Scientist: The target is a class I SAM-dependent methyltransferase from Cyanophyceae.

Target sequence: MQRKWLFKWNKPKKVLWYSESEFDEVWKNRIAVMASYINISGTVADFGCGLMWLEPLLKPENSYLPIDYISRDSRTLVINLNVDLIPEINAEIAFLSGVLEYVEDVNNFICQLINRNFKKIILSYCTLEKFSNLNGRISLNWISHKSIFEILYLFSSKYNLVNIDDVNGNTIFVFDQKNV

Starting minibinder: MTKEEKKEEIQELIKEIREKLKDKGDKEGLKELALIVKQVPKYSNDNPEIMEEAIKALKELLKQA

Structure prediction before any mutation:
Amino acid sequence: MQRKWLFKWNKPKKVLWYSESEFDEVWKNRIAVMASYINISGTVADFGCGLMWLEPLLKPENSYLPIDYISRDSRTLVINLNVDLIPEINAEIAFLSGVLEYVEDVNNFICQLINRNFKKIILSYCTLEKFSNLNGRISLNWISHKSIFEILYLFSSKYNLVNIDDVNGNTIFVFDQKNV
Amino acid sequence: MTKEEKKEEIQELIKEIREKLKDKGDKEGLKELALIVKQVPKYSNDNPEIMEEAIKALKELLKQA
Repeated sequence: MQRKWLFKWNKPKKVLWYSESEFDEVWKNRIAVMASYINISGTVADFGCGLMWLEPLLKPENSYLPIDYISRDSRTLVINLNVDLIPEINAEIAFLSGVLEYVEDVNNFICQLINRNFKKIILSYCTLEKFSNLNGRISLNWISHKSIFEILYLFSSKYNLVNIDDVNGNTIFVFDQKNV
Repeated sequence: MTKEEKKEEIQELIKEIREKLKDKGDKEGLKELALIVKQVPKYSNDNPEIMEEAIKALKELLKQA
């Protein structure tokens, strides 16, 4: 997808993710569906954890590591995904619900993510196929605009797609790390 | 490329990838390809830009096959 159209539009209203009112409870259903794909033990790194709606859904064999650009509680690993490099993270599962839409350089971010040795990556993304109106996407503060095939391509060197799903116009990708 | 030529290229790429995976006995790769192929008619909607992204992704999968 070419990016030259971004220069024609006014910037949308800034959302900083400080206030509970900035989080839509409808997202809880998407998080629940995504959580149902957690089928291995170990620590779940919850990127862009927000209000931590994933945590109560985890089974006893899964520990929780909240990651956000601001501290949500004393456990939060503070990372700004648009500025910081992804550090080594001691976790088996990466969970990214509604995150990639706000990442400026998705290609670089995914390149880093696939090199952090997660056994499983579960993410949601509203693809261009599901919502192609660029003005509408930008009005939601979405910075990235990718087709389903672009997402698949970016993971393909290190991960196998083992499931795909759809929740309220969001594509859910379930990736397992390649054994070789 | 016309819309019809893009559709033909997508099908040829899928066929070529499938043949390579079968020759290698790559059962997991064939399962993955099936998930991807199932998405093509669901998301393409005859949009030329989407077809071009599919072609690009399939060419990279072919290199990895």

Colleague: All structures and outcomes here are model predictions, not experimental results.

Scientist: What does I50E do? The binder's Ile50 rests against target Glu129 and Phe149.

Colleague: It comes out far behind the starting design in the prediction, with no reliable placement on the target. Glutamate probably sacrifices a nonpolar contact while bringing a negative charge near Glu129.

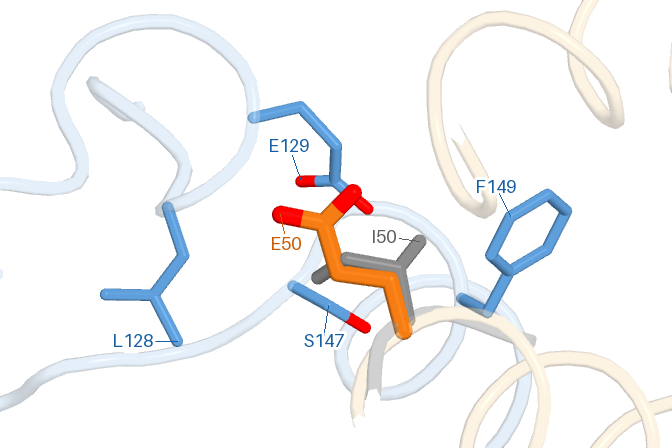
I50E overlaid on the earlier pose, with the old side chain gray, the new one orange, and target residues including Glu129 and Phe149 blue. In every panel, a dashed line is a polar contact in that particular model; only those that persist from model to model count as bonds in the text.

Scientist: And E53F? Binder Glu53 lies against target Glu150, which shares its charge.

Colleague: That is predicted to improve binding greatly and becomes the baseline. Phe53 contacts target Ser147 and Glu150, while binder Tyr43 gains a hydrogen bond to target Lys130. Relieving repulsion and adding a broad packing surface may both help.

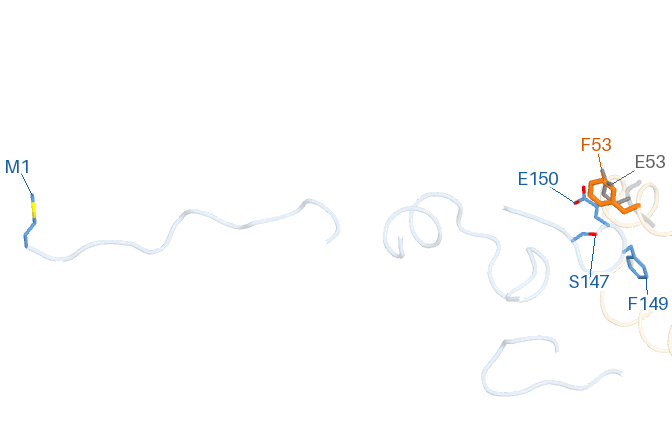
E53F beside target Ser147, Phe149 and Glu150.

Scientist: What about V40H with E60Q? Binder Val40 touches target Phe149, and binder Glu60 touches target Tyr153.

Colleague: This candidate is a much poorer predicted binder. It docks differently, with His40 against target Lys130 and Ile148 and Gln60 lacking a stable partner. Either change could be responsible.

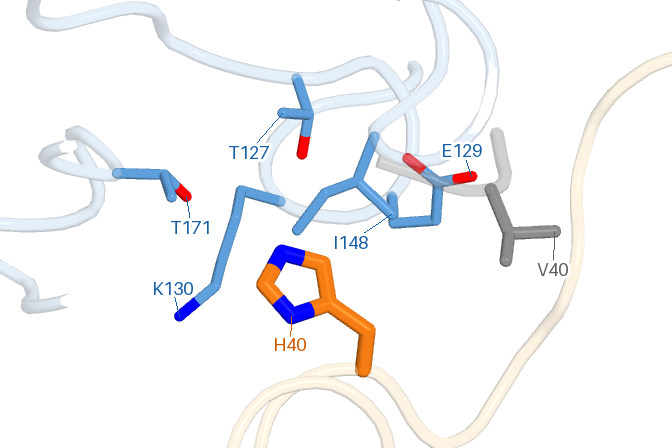
V40H near target Lys130 and Ile148, with the old binder overlaid on the new pose.

Scientist: Take K56I with Q64Y. Binder Lys56 leans on target Tyr153, while Gln64 hydrogen-bonds to the target's Lys178 and Ser156 backbone.

Colleague: The pair is predicted to impair binding severely. In an altered pose, Ile56 meets target Leu161 and Tyr64 makes no lasting contact. The lost hydrogen bonds might matter, but the two effects can't be separated.

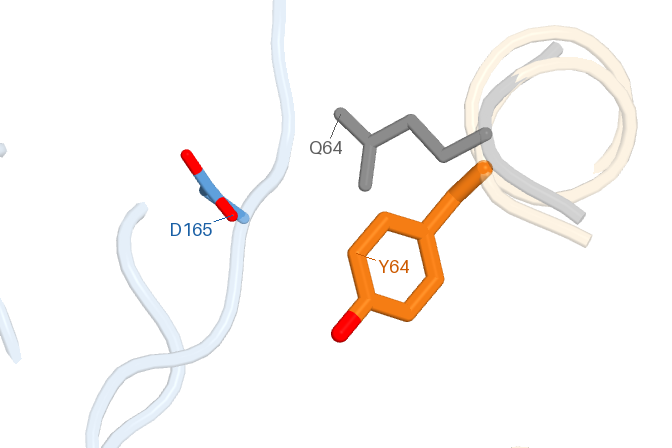
Q64Y near target Asp165, with the old binder overlaid on the new pose.

Scientist: How does K56R fare, replacing that same lysine on target Tyr153?

Colleague: It is expected to be a far weaker binder. Arg56 only grazes Tyr153, which hardly explains so large an effect when the charge is preserved.

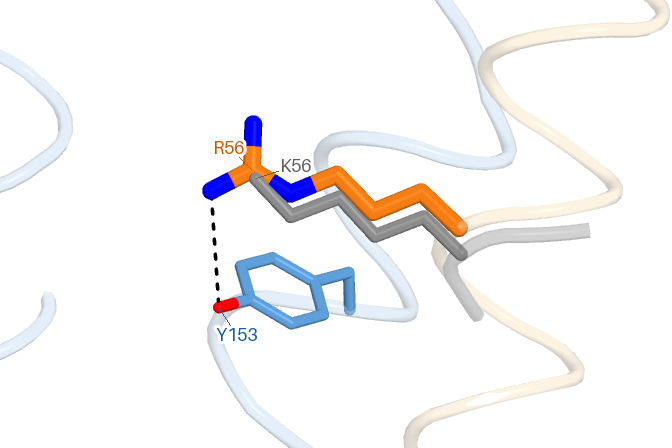
K56R beside target Tyr153.

Scientist: And E32S? Binder Glu32, in helix 2, touches target Asn160 and Leu161 and hydrogen-bonds to the latter's backbone.

Colleague: It comes out ahead in the prediction and joins E53F in the baseline. Serine keeps those interactions, and binder Phe53 gains contact with target Phe149, although binder Gln64 loses its hydrogen bonds. A short polar side chain may fit more easily against this target strand.

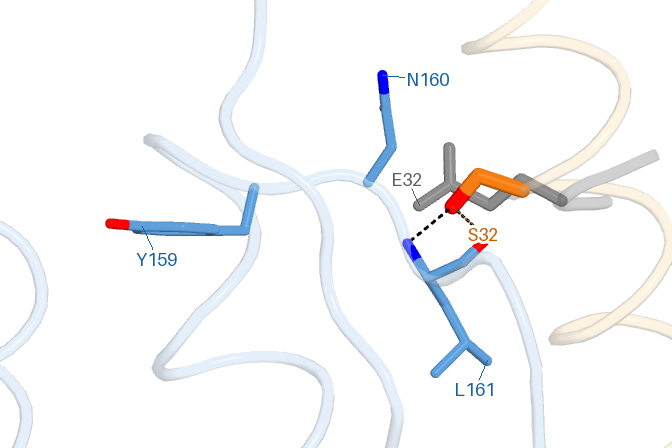
E32S beside target Tyr159, Asn160 and Leu161.

Scientist: Suppose V40A comes with K56G. The old residues contact target Phe149 and Tyr153, respectively.

Colleague: That gives a far poorer predicted binder, in another pose. Ala40 still reaches Phe149, but Gly56 has no consistent partner. Both changes remove packing surface, and glycine may also loosen the helix.

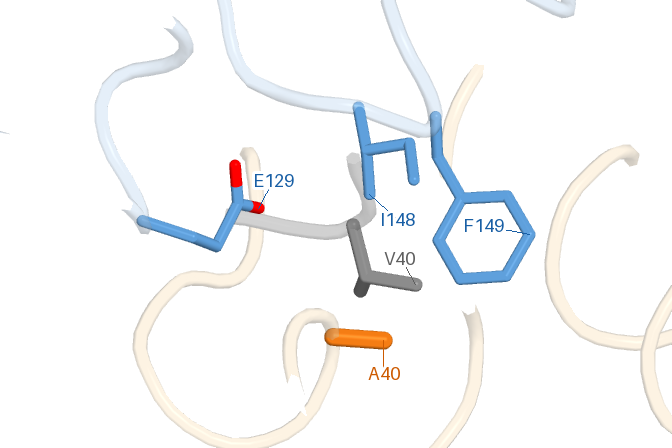
V40A near target Glu129, Ile148 and Phe149, with the old binder overlaid on the new pose.

Scientist: What about V40A alone, at that contact with target Phe149?

Colleague: It comes out behind the baseline in the prediction, though less than the pair, suggesting K56G adds its own cost. Ala40 keeps touching Phe149, but the binder shifts, and its Ser32 trades the backbone of target Leu161 for that of Ile164. Valine's bulk probably helps seat the helix.

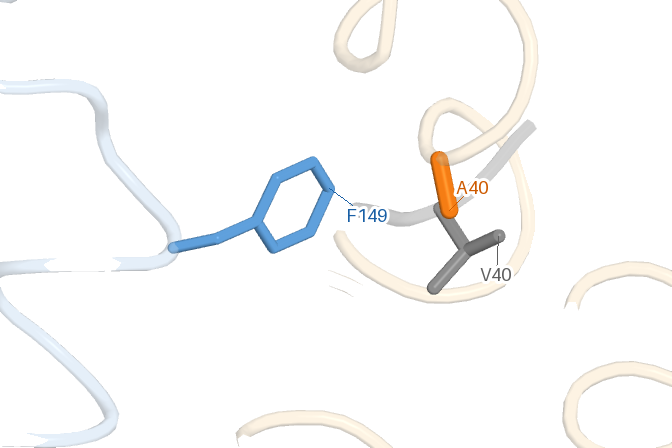
V40A beside target Phe149.

Scientist: Take K56R with A57L. Binder Lys56 and Ala57 both touch target Tyr153.

Colleague: Together they are predicted to improve binding, and both enter the baseline. Each still contacts Tyr153, Leu57 also reaches target Leu152, and binder Gln64 hydrogen-bonds to target Ser156 and Lys178. Leucine may fill spare nonpolar space, but this candidate alone can't assign credit.

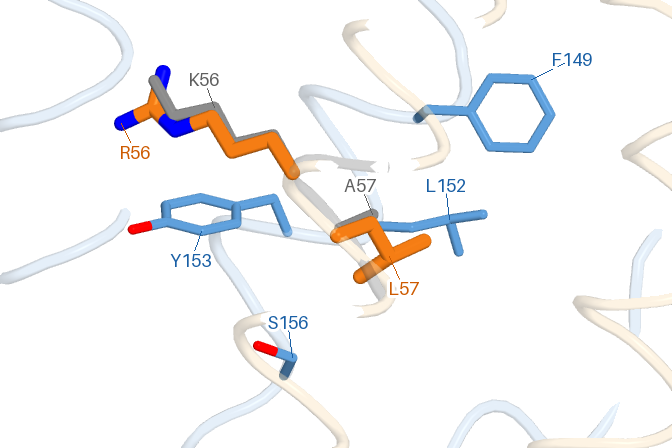
A57L and K56R near target Phe149, Leu152, Tyr153 and Ser156.

Scientist: What does S32M do? Binder Ser32 sits against target Asn160 and Leu161, hydrogen-bonded to the Leu161 backbone.

Colleague: The expected result is a much weaker binder. Methionine touches both residues but loses the hydrogen bond. The pose shifts, and binder Lys42 loses its salt bridge to target Asp166. Glutamate and serine both make that backbone bond, so it probably matters.

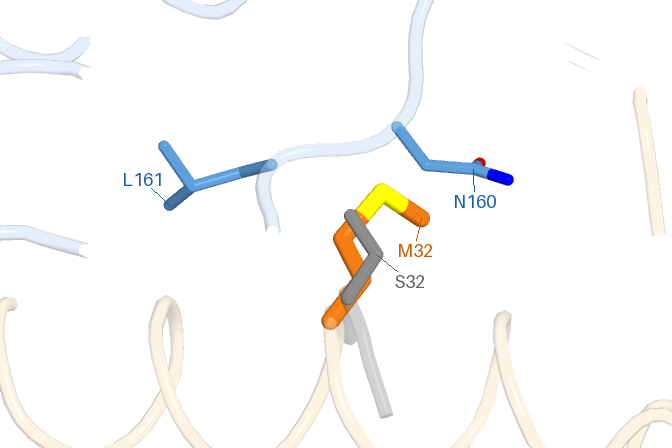
S32M beside target Asn160 and Leu161.

Scientist: And K63E? Binder Lys63 has no regular contact with the target.

Colleague: Predicted binding is essentially unchanged, so the baseline stays. Glu63 finds no partner either, which likely explains why reversing the charge is tolerated.

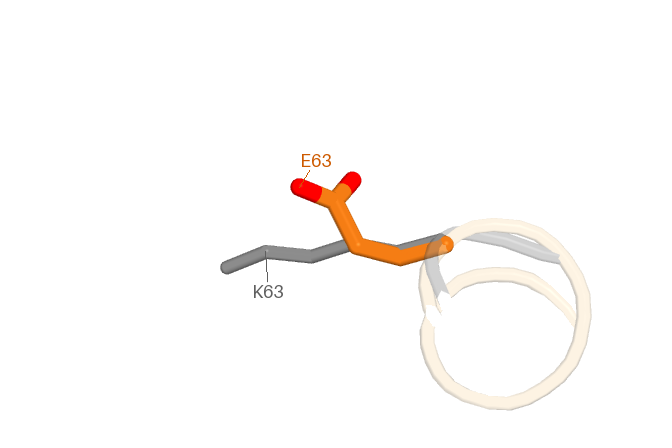
K63E, with no target residue close enough to draw.

Scientist: How about G29N? Binder Gly29 just brushes target Asn160.

Colleague: It comes out far behind in the prediction. The binder sits differently, with Asn29 lightly touching target Ile164, Asp165 and Asp166. Perhaps the original pose leaves little room for a side chain here.

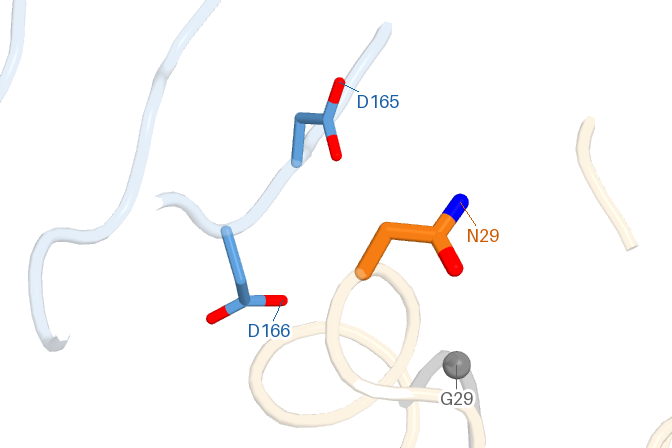
G29N near target Asp165 and Asp166, with the old binder overlaid on the new pose.

Scientist: What happens with R56K, given that binder Arg56 rests on target Tyr153?

Colleague: The two come out about level in the prediction, and the baseline keeps arginine. Lysine maintains the contact. This points to A57L as the source of the paired gain, since it does about as well without K56R.

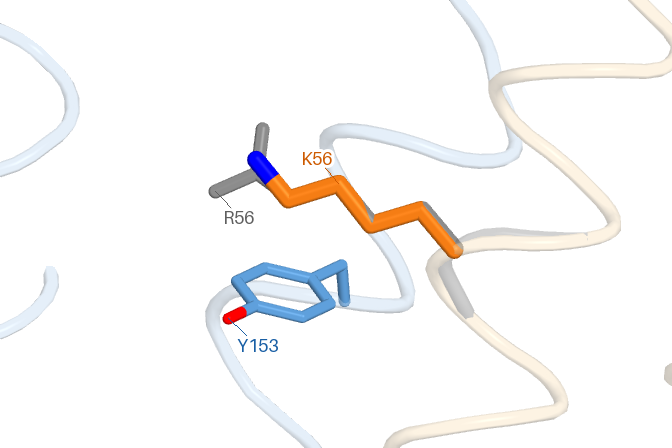
R56K beside target Tyr153.

Scientist: And E28N? Binder Glu28 makes only glancing contact with target Asn160.

Colleague: This change is predicted to impair binding greatly. Asn28 lies against target Asp165 in a different pose. The glutamate's faint contact doesn't explain the loss.

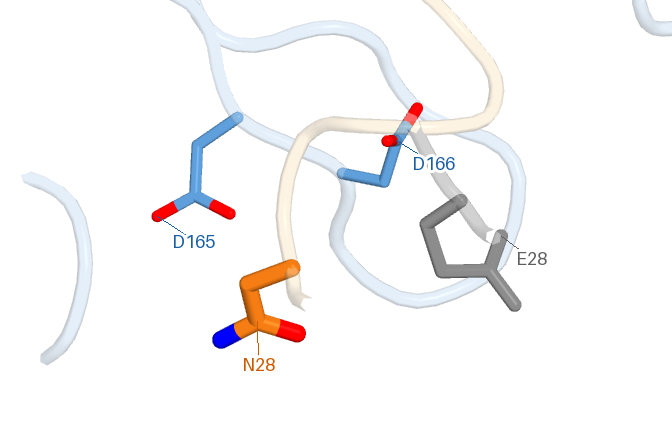
E28N near target Asp165 and Asp166, with the old binder overlaid on the new pose.

Scientist: Consider L57M. Binder Leu57 contacts target Leu152 and Tyr153.

Colleague: It is a poorer predicted binder. Methionine keeps both contacts and adds target Phe149, but the binder loses its salt bridge to target Asp166 and its hydrogen bond to target Ser156. Branched leucine may fit better than either flexible methionine or small alanine.

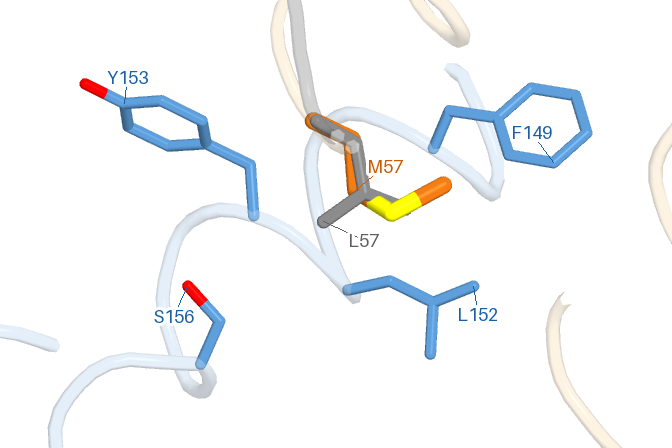
L57M near target Phe149, Leu152, Tyr153 and Ser156.

Scientist: What about Q64H? Binder Gln64 hydrogen-bonds to target Ser156 and Lys178.

Colleague: Binding is expected to stay about the same, and the baseline keeps glutamine. Histidine rests on target Ser157 without either bond, so those bonds seem dispensable.

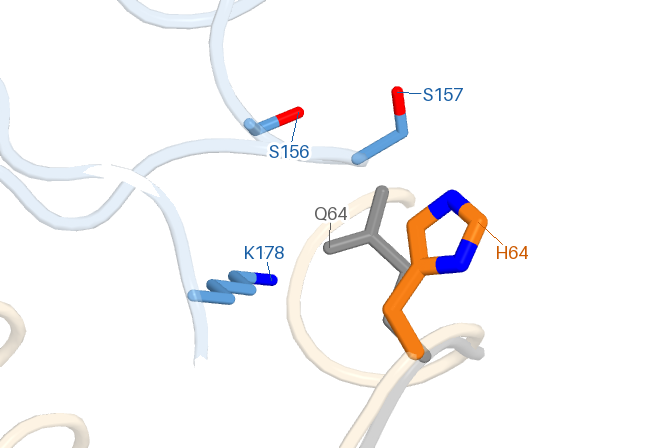
Q64H beside target Ser156, Ser157 and Lys178.

Scientist: And I50R with Q64K? Binder Ile50 touches target Glu129 and Phe149, while Gln64 bonds to target Ser156 and Lys178.

Colleague: This candidate falls far behind in the prediction. The binder repositions, with Arg50 on target Phe149 and Tyr153 and Lys64 making no sustained contact. As with I50E, charge at position 50 may be unsuitable, though Q64K could contribute.

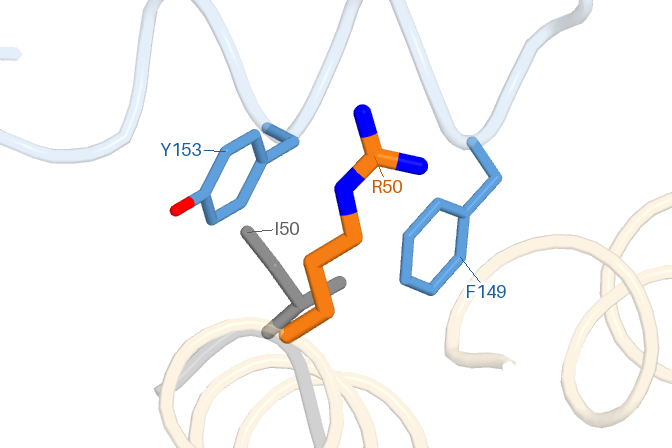
I50R near target Phe149 and Tyr153, with the old binder overlaid on the new pose.

Scientist: Which design is best overall?

Colleague: The one carrying E32S, E53F, K56R and A57L. It is a far better predicted binder than the start, with a confidently modelled interface.

Final sequence: MTKEEKKEEIQELIKEIREKLKDKGDKEGLKSLALIVKQVPKYSNDNPEIMEFAIRLLKELLKQA

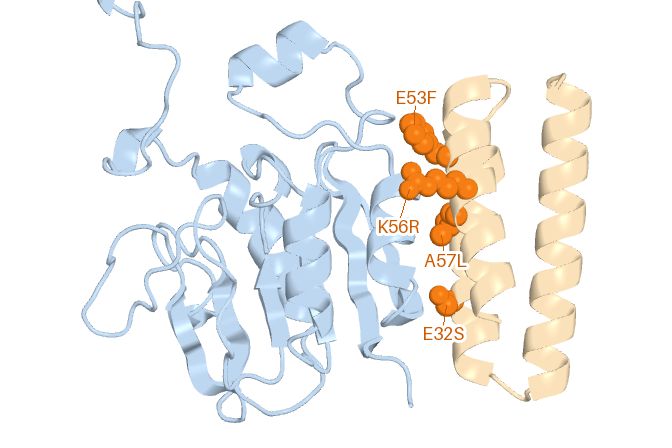
The final complex, with the target pale blue, the binder pale orange, and side chains that differ from the start as orange spheres.

Scientist: So what does this target want from a binder?

Colleague: The predictions favor nonpolar cover for target Phe149, supplied by binder Val40, Tyr43, Ile50, Phe53 and Ala54 across helices 2 and 3. They prefer phenylalanine over glutamate at 53, beside target Glu150, and leucine at 57, against target Leu152 and Tyr153. At the target strand, they favor a small hydrogen-bonding residue at 32, while binder Leu35 and Gln39 add packing and Lys42 pairs with target Asp166.

With Leu57 present, position 56 accepts lysine or arginine. Position 63 tolerates glutamate, and 64 histidine. The predictions argue against acids at 50 or 53, shrinking Val40, and methionine at 32 or 57. They also favor keeping binder Glu28 and Gly29, where asparagine changes the whole pose despite how little either residue touches the target.